Scientist: The target is the probable GTP-binding protein EngB, from bacteria.

Its sequence is MPAFVIPSAEFVLSAPNVALAPKRALSEIAFAGRSNVGKSSLINSLLNRKQLALTSRTPGKTQLLNYFLIGDGLCYFVDLPGYGYARASGSTLREWGRSIEEYLQRSSRLMLVVLILDIRRGLTPLDEQMIDALSFYRRMWLAILTKTDKLTTQARNESLNSLSGLLVSRGARAVLPYSAQNHFGRDAVWENLLETLRPNR

The starting minibinder is MSLEEELLELVENPRDREKVREFFRKNPKLIEELFDKARTGRLTREEYRRLISLFREFFRSLFKGDEEKVDEGMTYVAIYVYSQAR

A model of the two together, with the target as the first chain:
Amino acid sequence: MPAFVIPSAEFVLSAPNVALAPKRALSEIAFAGRSNVGKSSLINSLLNRKQLALTSRTPGKTQLLNYFLIGDGLCYFVDLPGYGYARASGSTLREWGRSIEEYLQRSSRLMLVVLILDIRRGLTPLDEQMIDALSFYRRMWLAILTKTDKLTTQARNESLNSLSGLLVSRGARAVLPYSAQNHFGRDAVWENLLETLRPNR
Amino acid sequence: MSLEEELLELVENPRDREKVREFFRKNPKLIEELFDKARTGRLTREEYRRLISLFREFFRSLFKGDEEKVDEGMTYVAIYVYSQAR
Repeated sequence: MPAFVIPSAEFVLSAPNVALAPKRALSEIAFAGRSNVGKSSLINSLLNRKQLALTSRTPGKTQLLNYFLIGDGLCYFVDLPGYGYARASGSTLREWGRSIEEYLQRSSRLMLVVLILDIRRGLTPLDEQMIDALSFYRRMWLAILTKTDKLTTQARNESLNSLSGLLVSRGARAVLPYSAQNHFGRDAVWENLLETLRPNR
Repeated sequence: MSLEEELLELVENPRDREKVREFFRKNPKLIEELFDKARTGRLTREEYRRLISLFREFFRSLFKGDEEKVDEGMTYVAIYVYSQAR
């Protein structure tokens, strides 16, 4: 087996907005998803790390963009704040902060948004609003359906087929199954990420 | 497209383009060996770091004072290497 499969990764900084992004200008791949969907576990799985990306448990406080340098200059991973925190009683349907909206609108280096969904729950109204935002700001995106290890192979394939049709009709470039527990799907995700990063002149 | 061809698209100045060609001509066995290892999945992390260091030194010499161009060149190299792995 190859000794060089997963790019190295290091935390660079947390930024409240795009103006404070790292000075080194690299292509960016952003990760989006509801709070508690398993976004941090997926990022750590992709990078073969244990606690590089951390789960926030502070409801509605700081909306920080977390930048990670990948492969000593391949790209940044940008871990967006989770959306849809349940503690809000105000009944607003969009519960993500200005940092996510500003990032989607203003980041000049954003190449791809990876939208993380729990395969068992499908799309929630907030996920649909995120998809609408991605379309509005003309951002390329793909979906990762996580927690596939919780389903039988037959149920996984049926849910994957059903959700893929829906997500592709909403603009997803690809829909990929994943399990952070056993790293199922990791190679396919990396193939898609590298394809996106390839210079296209 | 080879990495040399991609890097020549980054550089417009004829003297700098010749430096790119000379770099690849001067290091043919090392570069060929490392990229062959990348294509066949045999490139170690230490070998990757050596490859990156070689190109970084070259780009800093080539683009003196323009760290944005150095970073751009390094991105092309990183994408090329990781795109070769299987």

Colleague: All structures and binding changes here are computed predictions, not laboratory measurements.

Scientist: Would changing the binder's isoleucine 79 to valine likely compromise its hold on the target?

Colleague: Unlikely; the hold is predicted to tighten. In helix 5, isoleucine lies against target Leu74, Leu197, Arg198 and Pro199. Valine, a carbon smaller, keeps only Leu197 and Arg198, while binder Asp71 gains contact with target Leu26. Perhaps less bulk lets the helix settle better. This variant becomes the running best.

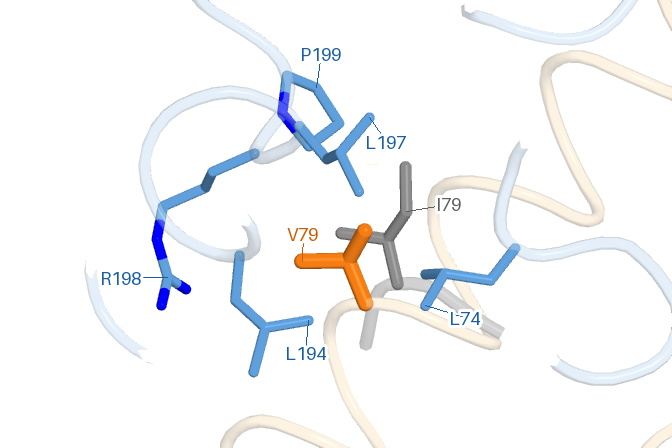
Isoleucine 79 (gray) to valine (orange), with target Leu74, Leu197, Arg198 and Pro199 in blue. Here and below, any dashes link polar atoms that lie close in one sampled model; the text counts only contacts that most of the models share.

Scientist: Would a variant adding alanine 78 to leucine outcompete the running best?

Colleague: Yes, the prediction is that it would. Alanine in helix 5 meets target Leu74, and leucine reaches Gly73 too, probably covering this patch more fully. Binder Ile52 also comes against target Asp72. Leucine is kept.

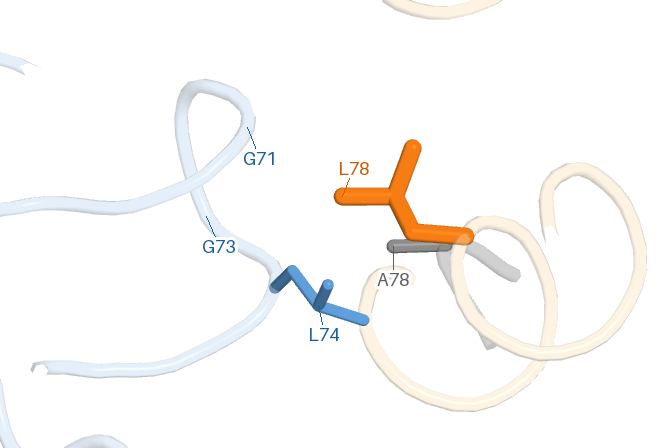
Alanine 78 to leucine, with target Gly71, Gly73 and Leu74.

Scientist: How do glutamate 68 to arginine and threonine 75 to arginine alter recognition of the target?

Colleague: Predicted recognition improves. Both are in helix 5. Position 68 gives up a salt bridge to target Arg109 and now only grazes Ala25. At 75, threonine hardly reaches the target, whereas the long arginine hydrogen bonds to its Ser27 and the backbone of Leu197. Those bonds may help, though neither substitution is tried alone. Both carry forward.

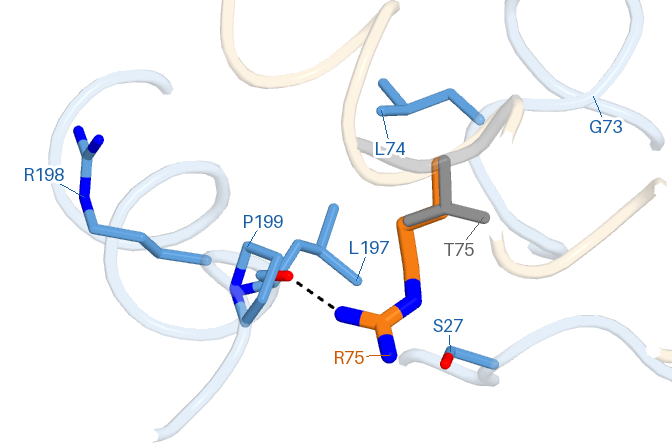
Threonine 75 to arginine, with target Ser27, Gly73, Leu74 and Leu197.

Scientist: Comment on whether tyrosine 76 to lysine, with alanine 85 to isoleucine, favours or disfavours binding.

Colleague: The pair strongly disfavours predicted binding and is dropped. In helix 5, lysine still touches target Pro199, and isoleucine reaches target Phe4 and Val5, where alanine only brushed Pro2. A flexible, charged chain may be a poor replacement for a ring against proline, but either substitution could be responsible.

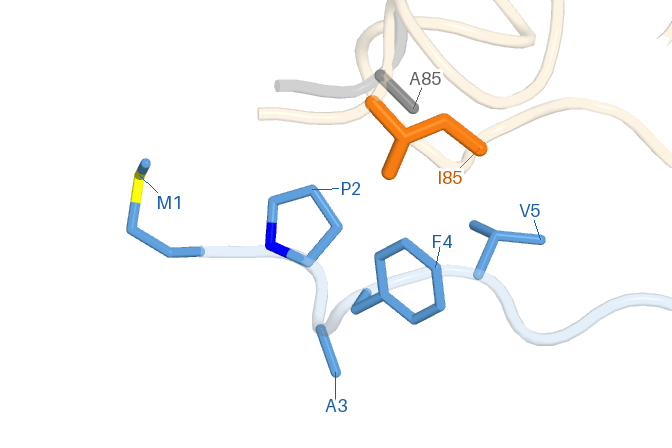
Alanine 85 to isoleucine, with target Pro2, Phe4 and Val5.

Scientist: Would tyrosine 80 to glutamate compromise the hold?

Colleague: Unlikely; the modelled hold stays about the same. This helix 5 tyrosine has no stable partner, while glutamate forms a salt bridge with target Arg198. Losses elsewhere, including binder Tyr48's hydrogen bond to the backbone of target Gly71, may offset that. Tyrosine stays.

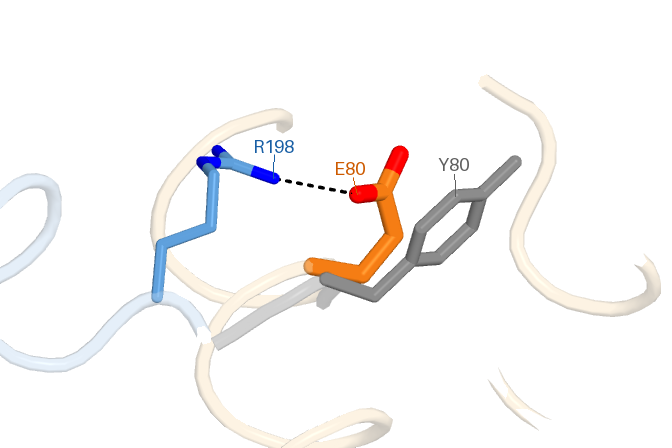
Tyrosine 80 to glutamate, with target Arg198.

Scientist: Would the valine 79 to leucine variant outcompete the running best?

Colleague: No, it is predicted to lose by a wide margin. Leucine keeps target Leu197 but trades Arg198 for Leu74, and binder Tyr82 loses its own contact with that leucine. Branching farther from the backbone may crowd the neighbours. Valine remains.

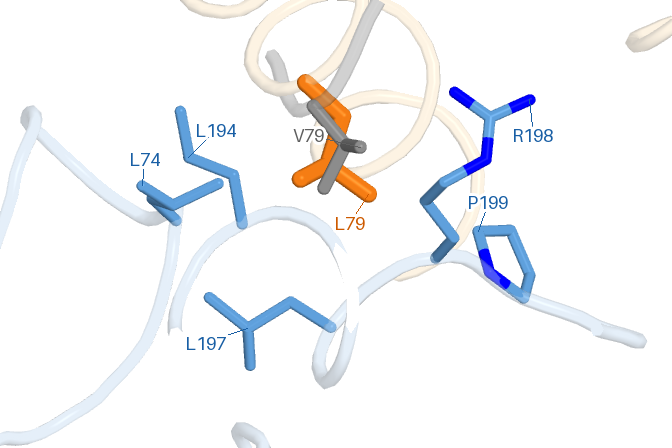
Valine 79 to leucine, with target Leu74, Leu197 and Arg198.

Scientist: How do tyrosine 48 to lysine and aspartate 71 to leucine affect recognition?

Colleague: Predicted recognition worsens greatly. Tyr48, in helix 4, rests on target Gly71 and bonds to its backbone. Asp71, in helix 5, forms a salt bridge with target Arg24 and touches Leu26. The variant cannot be placed reliably on the target, so its contacts are unknown. Losing the ring, the negative charge or both could explain this, and neither substitution is kept.

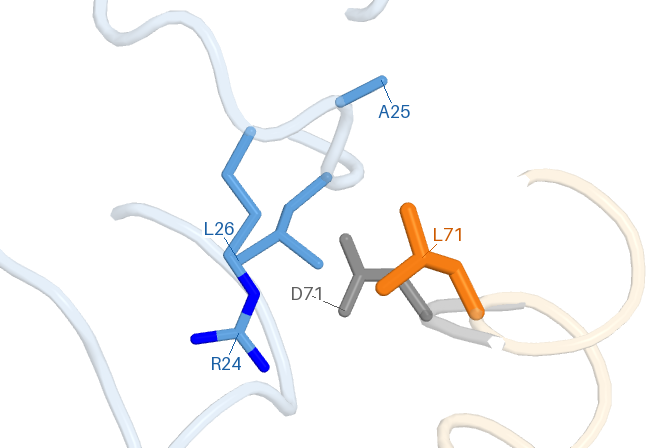
Aspartate 71 to leucine, with target Arg24, Ala25 and Leu26.

Scientist: Does tyrosine 82 to leucine, with alanine 85 to valine, favour or disfavour binding?

Colleague: It disfavours binding in the prediction. Tyr82, in helix 5, spans target Val5, Pro7, Leu74 and Leu194. Leucine retains only Pro7 and Leu194, although the new valine reaches Val5. Binder Tyr48 also loses its hydrogen bond to the target. This broad nonpolar patch may suit a ring better, but the two effects cannot be separated. The running best stands.

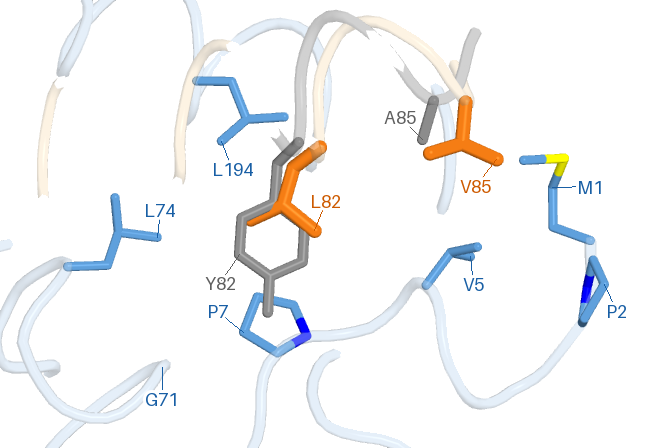
Tyrosine 82 to leucine and alanine 85 to valine, with target Val5, Pro7, Leu74 and Leu194.

Scientist: Would glycine 41 to isoleucine, with aspartate 71 to serine, compromise the hold?

Colleague: Yes, the predicted hold weakens sharply, so both are discarded. The loop glycine only skims target Pro2, while isoleucine lies against Pro2, Ala3 and Val5. Serine, however, loses the salt bridge to target Arg24 and scarcely reaches Leu26. The missing charge is a plausible cause, though replacing glycine might also strain the loop.

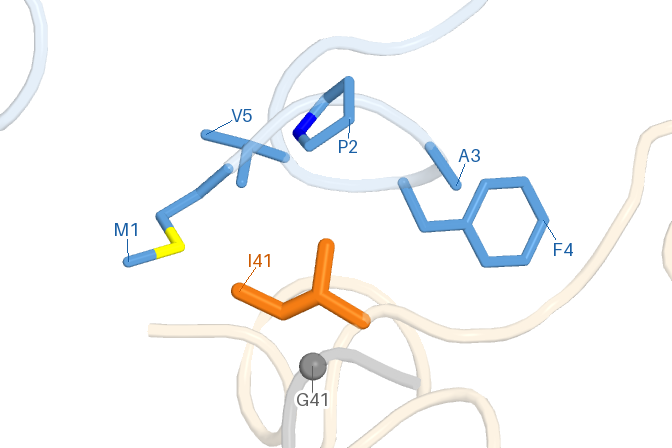
Glycine 41 to isoleucine, with target Pro2, Ala3 and Val5.

Scientist: Would the arginine 86 to histidine variant outcompete the running best?

Colleague: No, it is expected to lose. Arginine, the binder's last residue, forms a salt bridge with target Glu191. Histidine touches target Trp190, Glu191 and Leu194 but makes no bridge. Being shorter and mostly neutral, it may suit this acidic spot less well. Arginine stays.

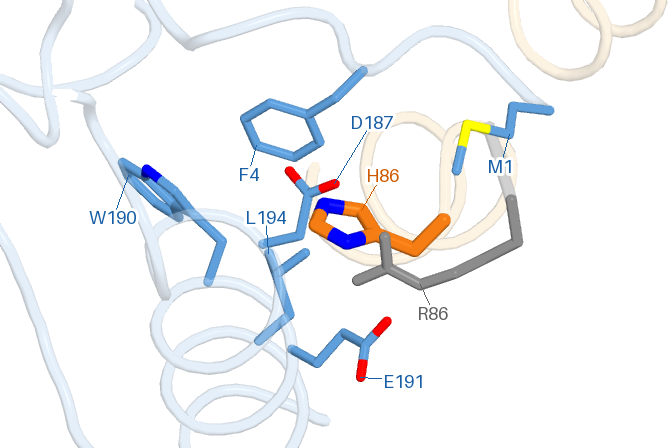
Arginine 86 to histidine, with target Asp187, Trp190, Glu191 and Leu194.

Scientist: How do lysine 26 to arginine and glutamate 57 to aspartate alter recognition?

Colleague: Predicted recognition is essentially unchanged. These positions, in helices 2 and 4, keep their charges and have no lasting target contact before or after. Neither substitution carries forward.

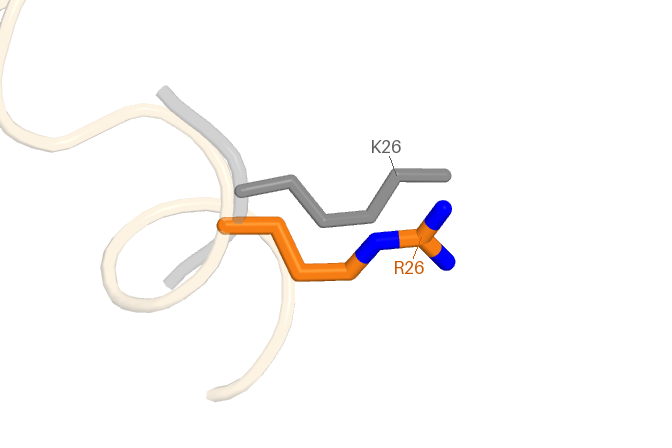
Lysine 26 to arginine, with no target residue near enough to show.

Scientist: Comment on whether leucine 30 to tyrosine favours or disfavours binding.

Colleague: It is predicted to do neither. At this helix 3 position, neither side chain engages the target steadily, so the ring presumably has little to offer. Leucine remains.

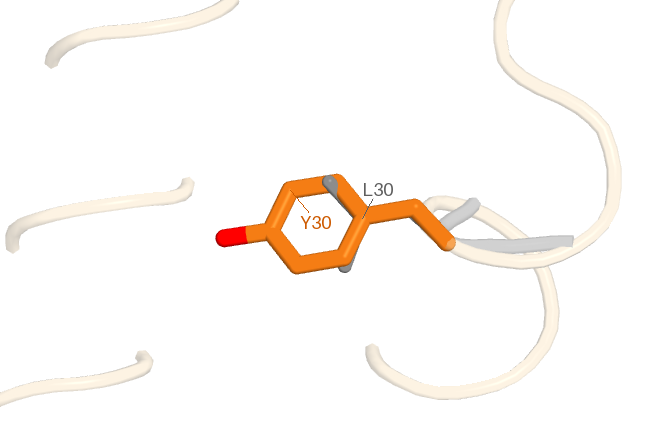
Leucine 30 to tyrosine, with no target residue close enough to draw.

Scientist: Would tyrosine 76 to arginine compromise the hold?

Colleague: Yes, severely, according to the prediction. Arginine still meets target Pro199, and binder Glu6 gains a salt bridge to target Arg201, while binder Ile52 leaves target Asp72. Aromatic faces stack well on proline, so losing the ring could explain both this result and the earlier lysine variant. Tyrosine is retained.

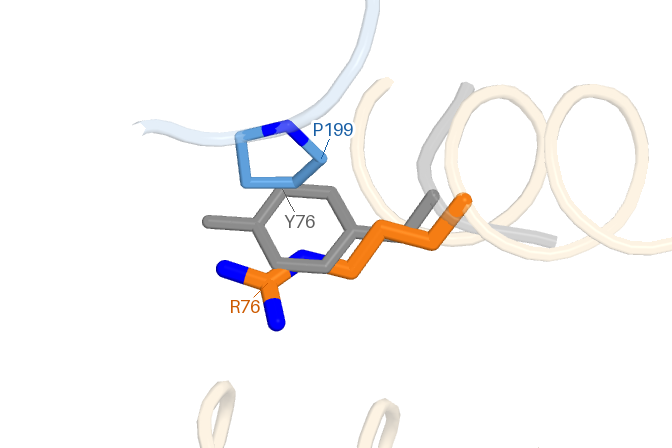
Tyrosine 76 to arginine, with target Pro199.

Scientist: Would the arginine 49 to lysine variant outcompete the running best?

Colleague: Yes, it is predicted to, and it becomes the running best. Arginine in helix 4 only brushes target Asp72, and lysine has no persistent target contact. The contacts do not explain the gain.

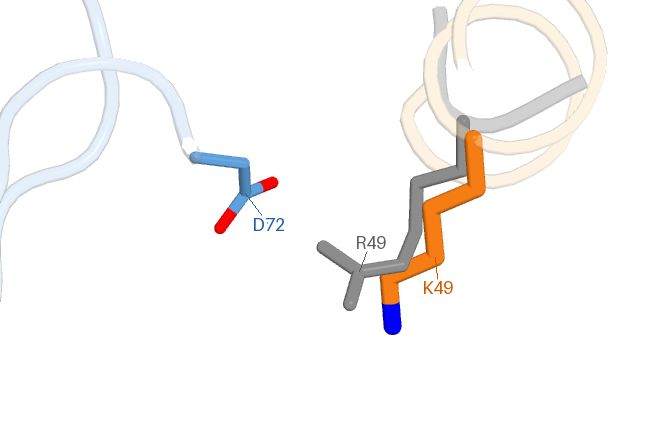
Arginine 49 to lysine, with target Asp72.

Scientist: How do aspartate 71 to lysine and arginine 86 to serine change recognition?

Colleague: Computed recognition becomes far worse, with no trustworthy bound arrangement. In the running best, Asp71 pairs with target Arg24, and Arg86 now rests on target Trp190. Lysine would put a positive charge beside Arg24, and serine lacks arginine's reach. Either could contribute, and both are dropped.

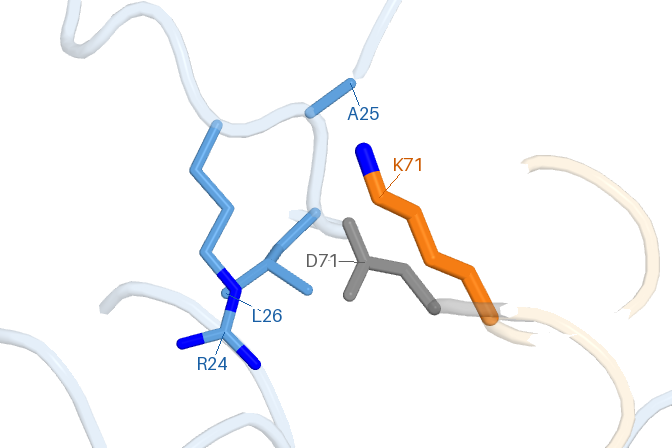
Aspartate 71 to lysine, with target Arg24, Ala25 and Leu26.

Scientist: Does glutamate 9 to lysine favour or disfavour binding?

Colleague: Neither; predicted binding is about level. Glutamate in helix 1 just grazes target Arg201. Lysine lies against it, bringing like charges together, while binder Arg86 gains a salt bridge to target Asp187. These effects may cancel. Glutamate stays.

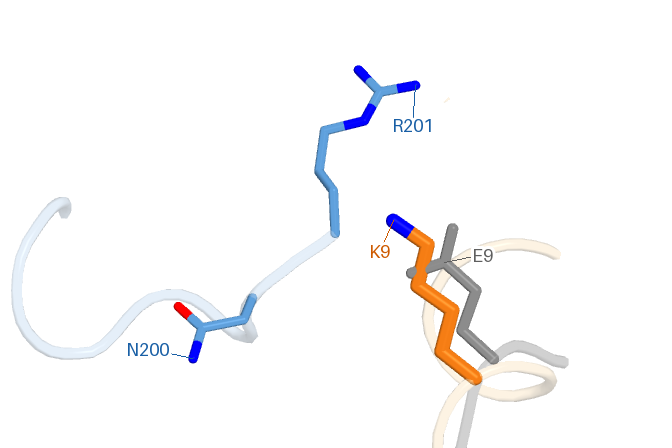
Glutamate 9 to lysine, with target Asn200 and Arg201.

Scientist: Would leucine 78 to arginine compromise the hold?

Colleague: Yes, the modelled hold is much weaker. Arginine keeps leucine's contacts with target Gly73 and Leu74 and adds a hydrogen bond to the backbone of Asp72. But its charge lands near target Arg24, and binder Asp71 loses touch with target Leu26. Repulsion probably outweighs the new bond, and leucine remains.

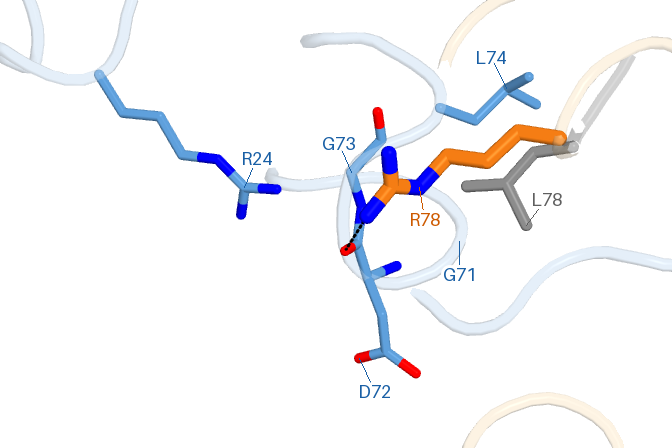
Leucine 78 to arginine, with target Arg24, Asp72, Gly73 and Leu74.

Scientist: Would the valine 79 to tyrosine variant outcompete the running best?

Colleague: No, it is predicted to lose. Tyrosine adds target Leu194 and Pro199 to valine's contacts, but binder Arg75 loses its bond to target Ser27, and binder Tyr48 and Ile52 lose packing. The ring may push the interface out of register, although size is not everything, since leucine fares worse still. Valine stays.

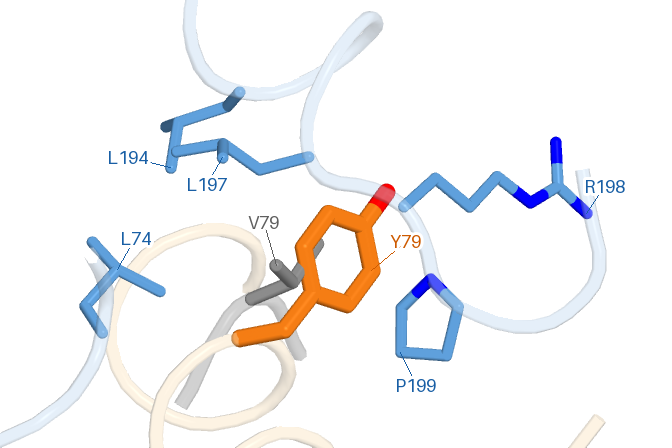
Valine 79 to tyrosine, with target Leu194, Leu197, Arg198 and Pro199.

Scientist: Which design is best overall?

Colleague: The one combining arginine 49 to lysine, glutamate 68 to arginine, threonine 75 to arginine, alanine 78 to leucine and isoleucine 79 to valine. Its predicted binding is far better than the starting design's, and its interface is modelled with confidence.

Its sequence is MSLEEELLELVENPRDREKVREFFRKNPKLIEELFDKARTGRLTREEYKRLISLFREFFRSLFKGDERKVDEGMRYVLVYVYSQAR

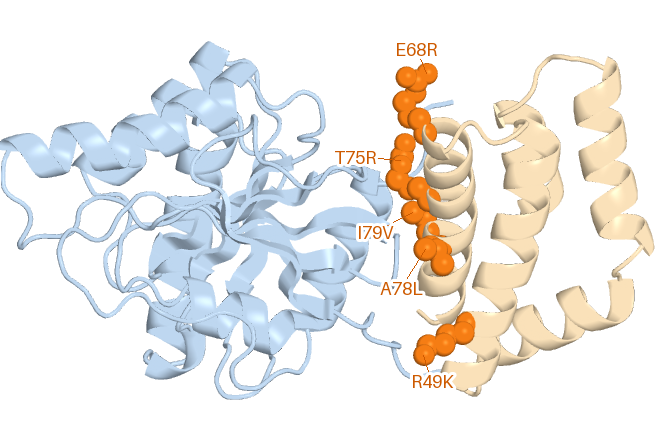
The final complex, with the target pale blue, the binder pale orange and the side chains changed from the start as orange spheres.

Scientist: What does this target want from a binder?

Colleague: The predictions favour an interface carried by helix 5, supported by Tyr48, Ile52 and Arg56 of helix 4 against target Gly71 and Asp72. At its centre they favour nonpolar side chains of particular shapes: leucine at 78 over target Gly73 and Leu74, and compact valine at 79 against target Leu197 and Arg198. An aromatic ring is preferred at 76 on target Pro199, and probably at 82 across target Val5, Pro7, Leu74 and Leu194.

Around that centre, they favour arginine over histidine at 86 and, for unclear reasons, lysine at 49. A negative charge at 71 facing target Arg24 and a long hydrogen bond donor at 75 also look useful, though that evidence comes from paired substitutions.

They argue against larger residues at 79, a positive side chain at 76, and added positive charge at 78 or probably 71, beside target Arg24. Extra contacts alone are a poor guide, since several variants gain them and still lose predicted binding.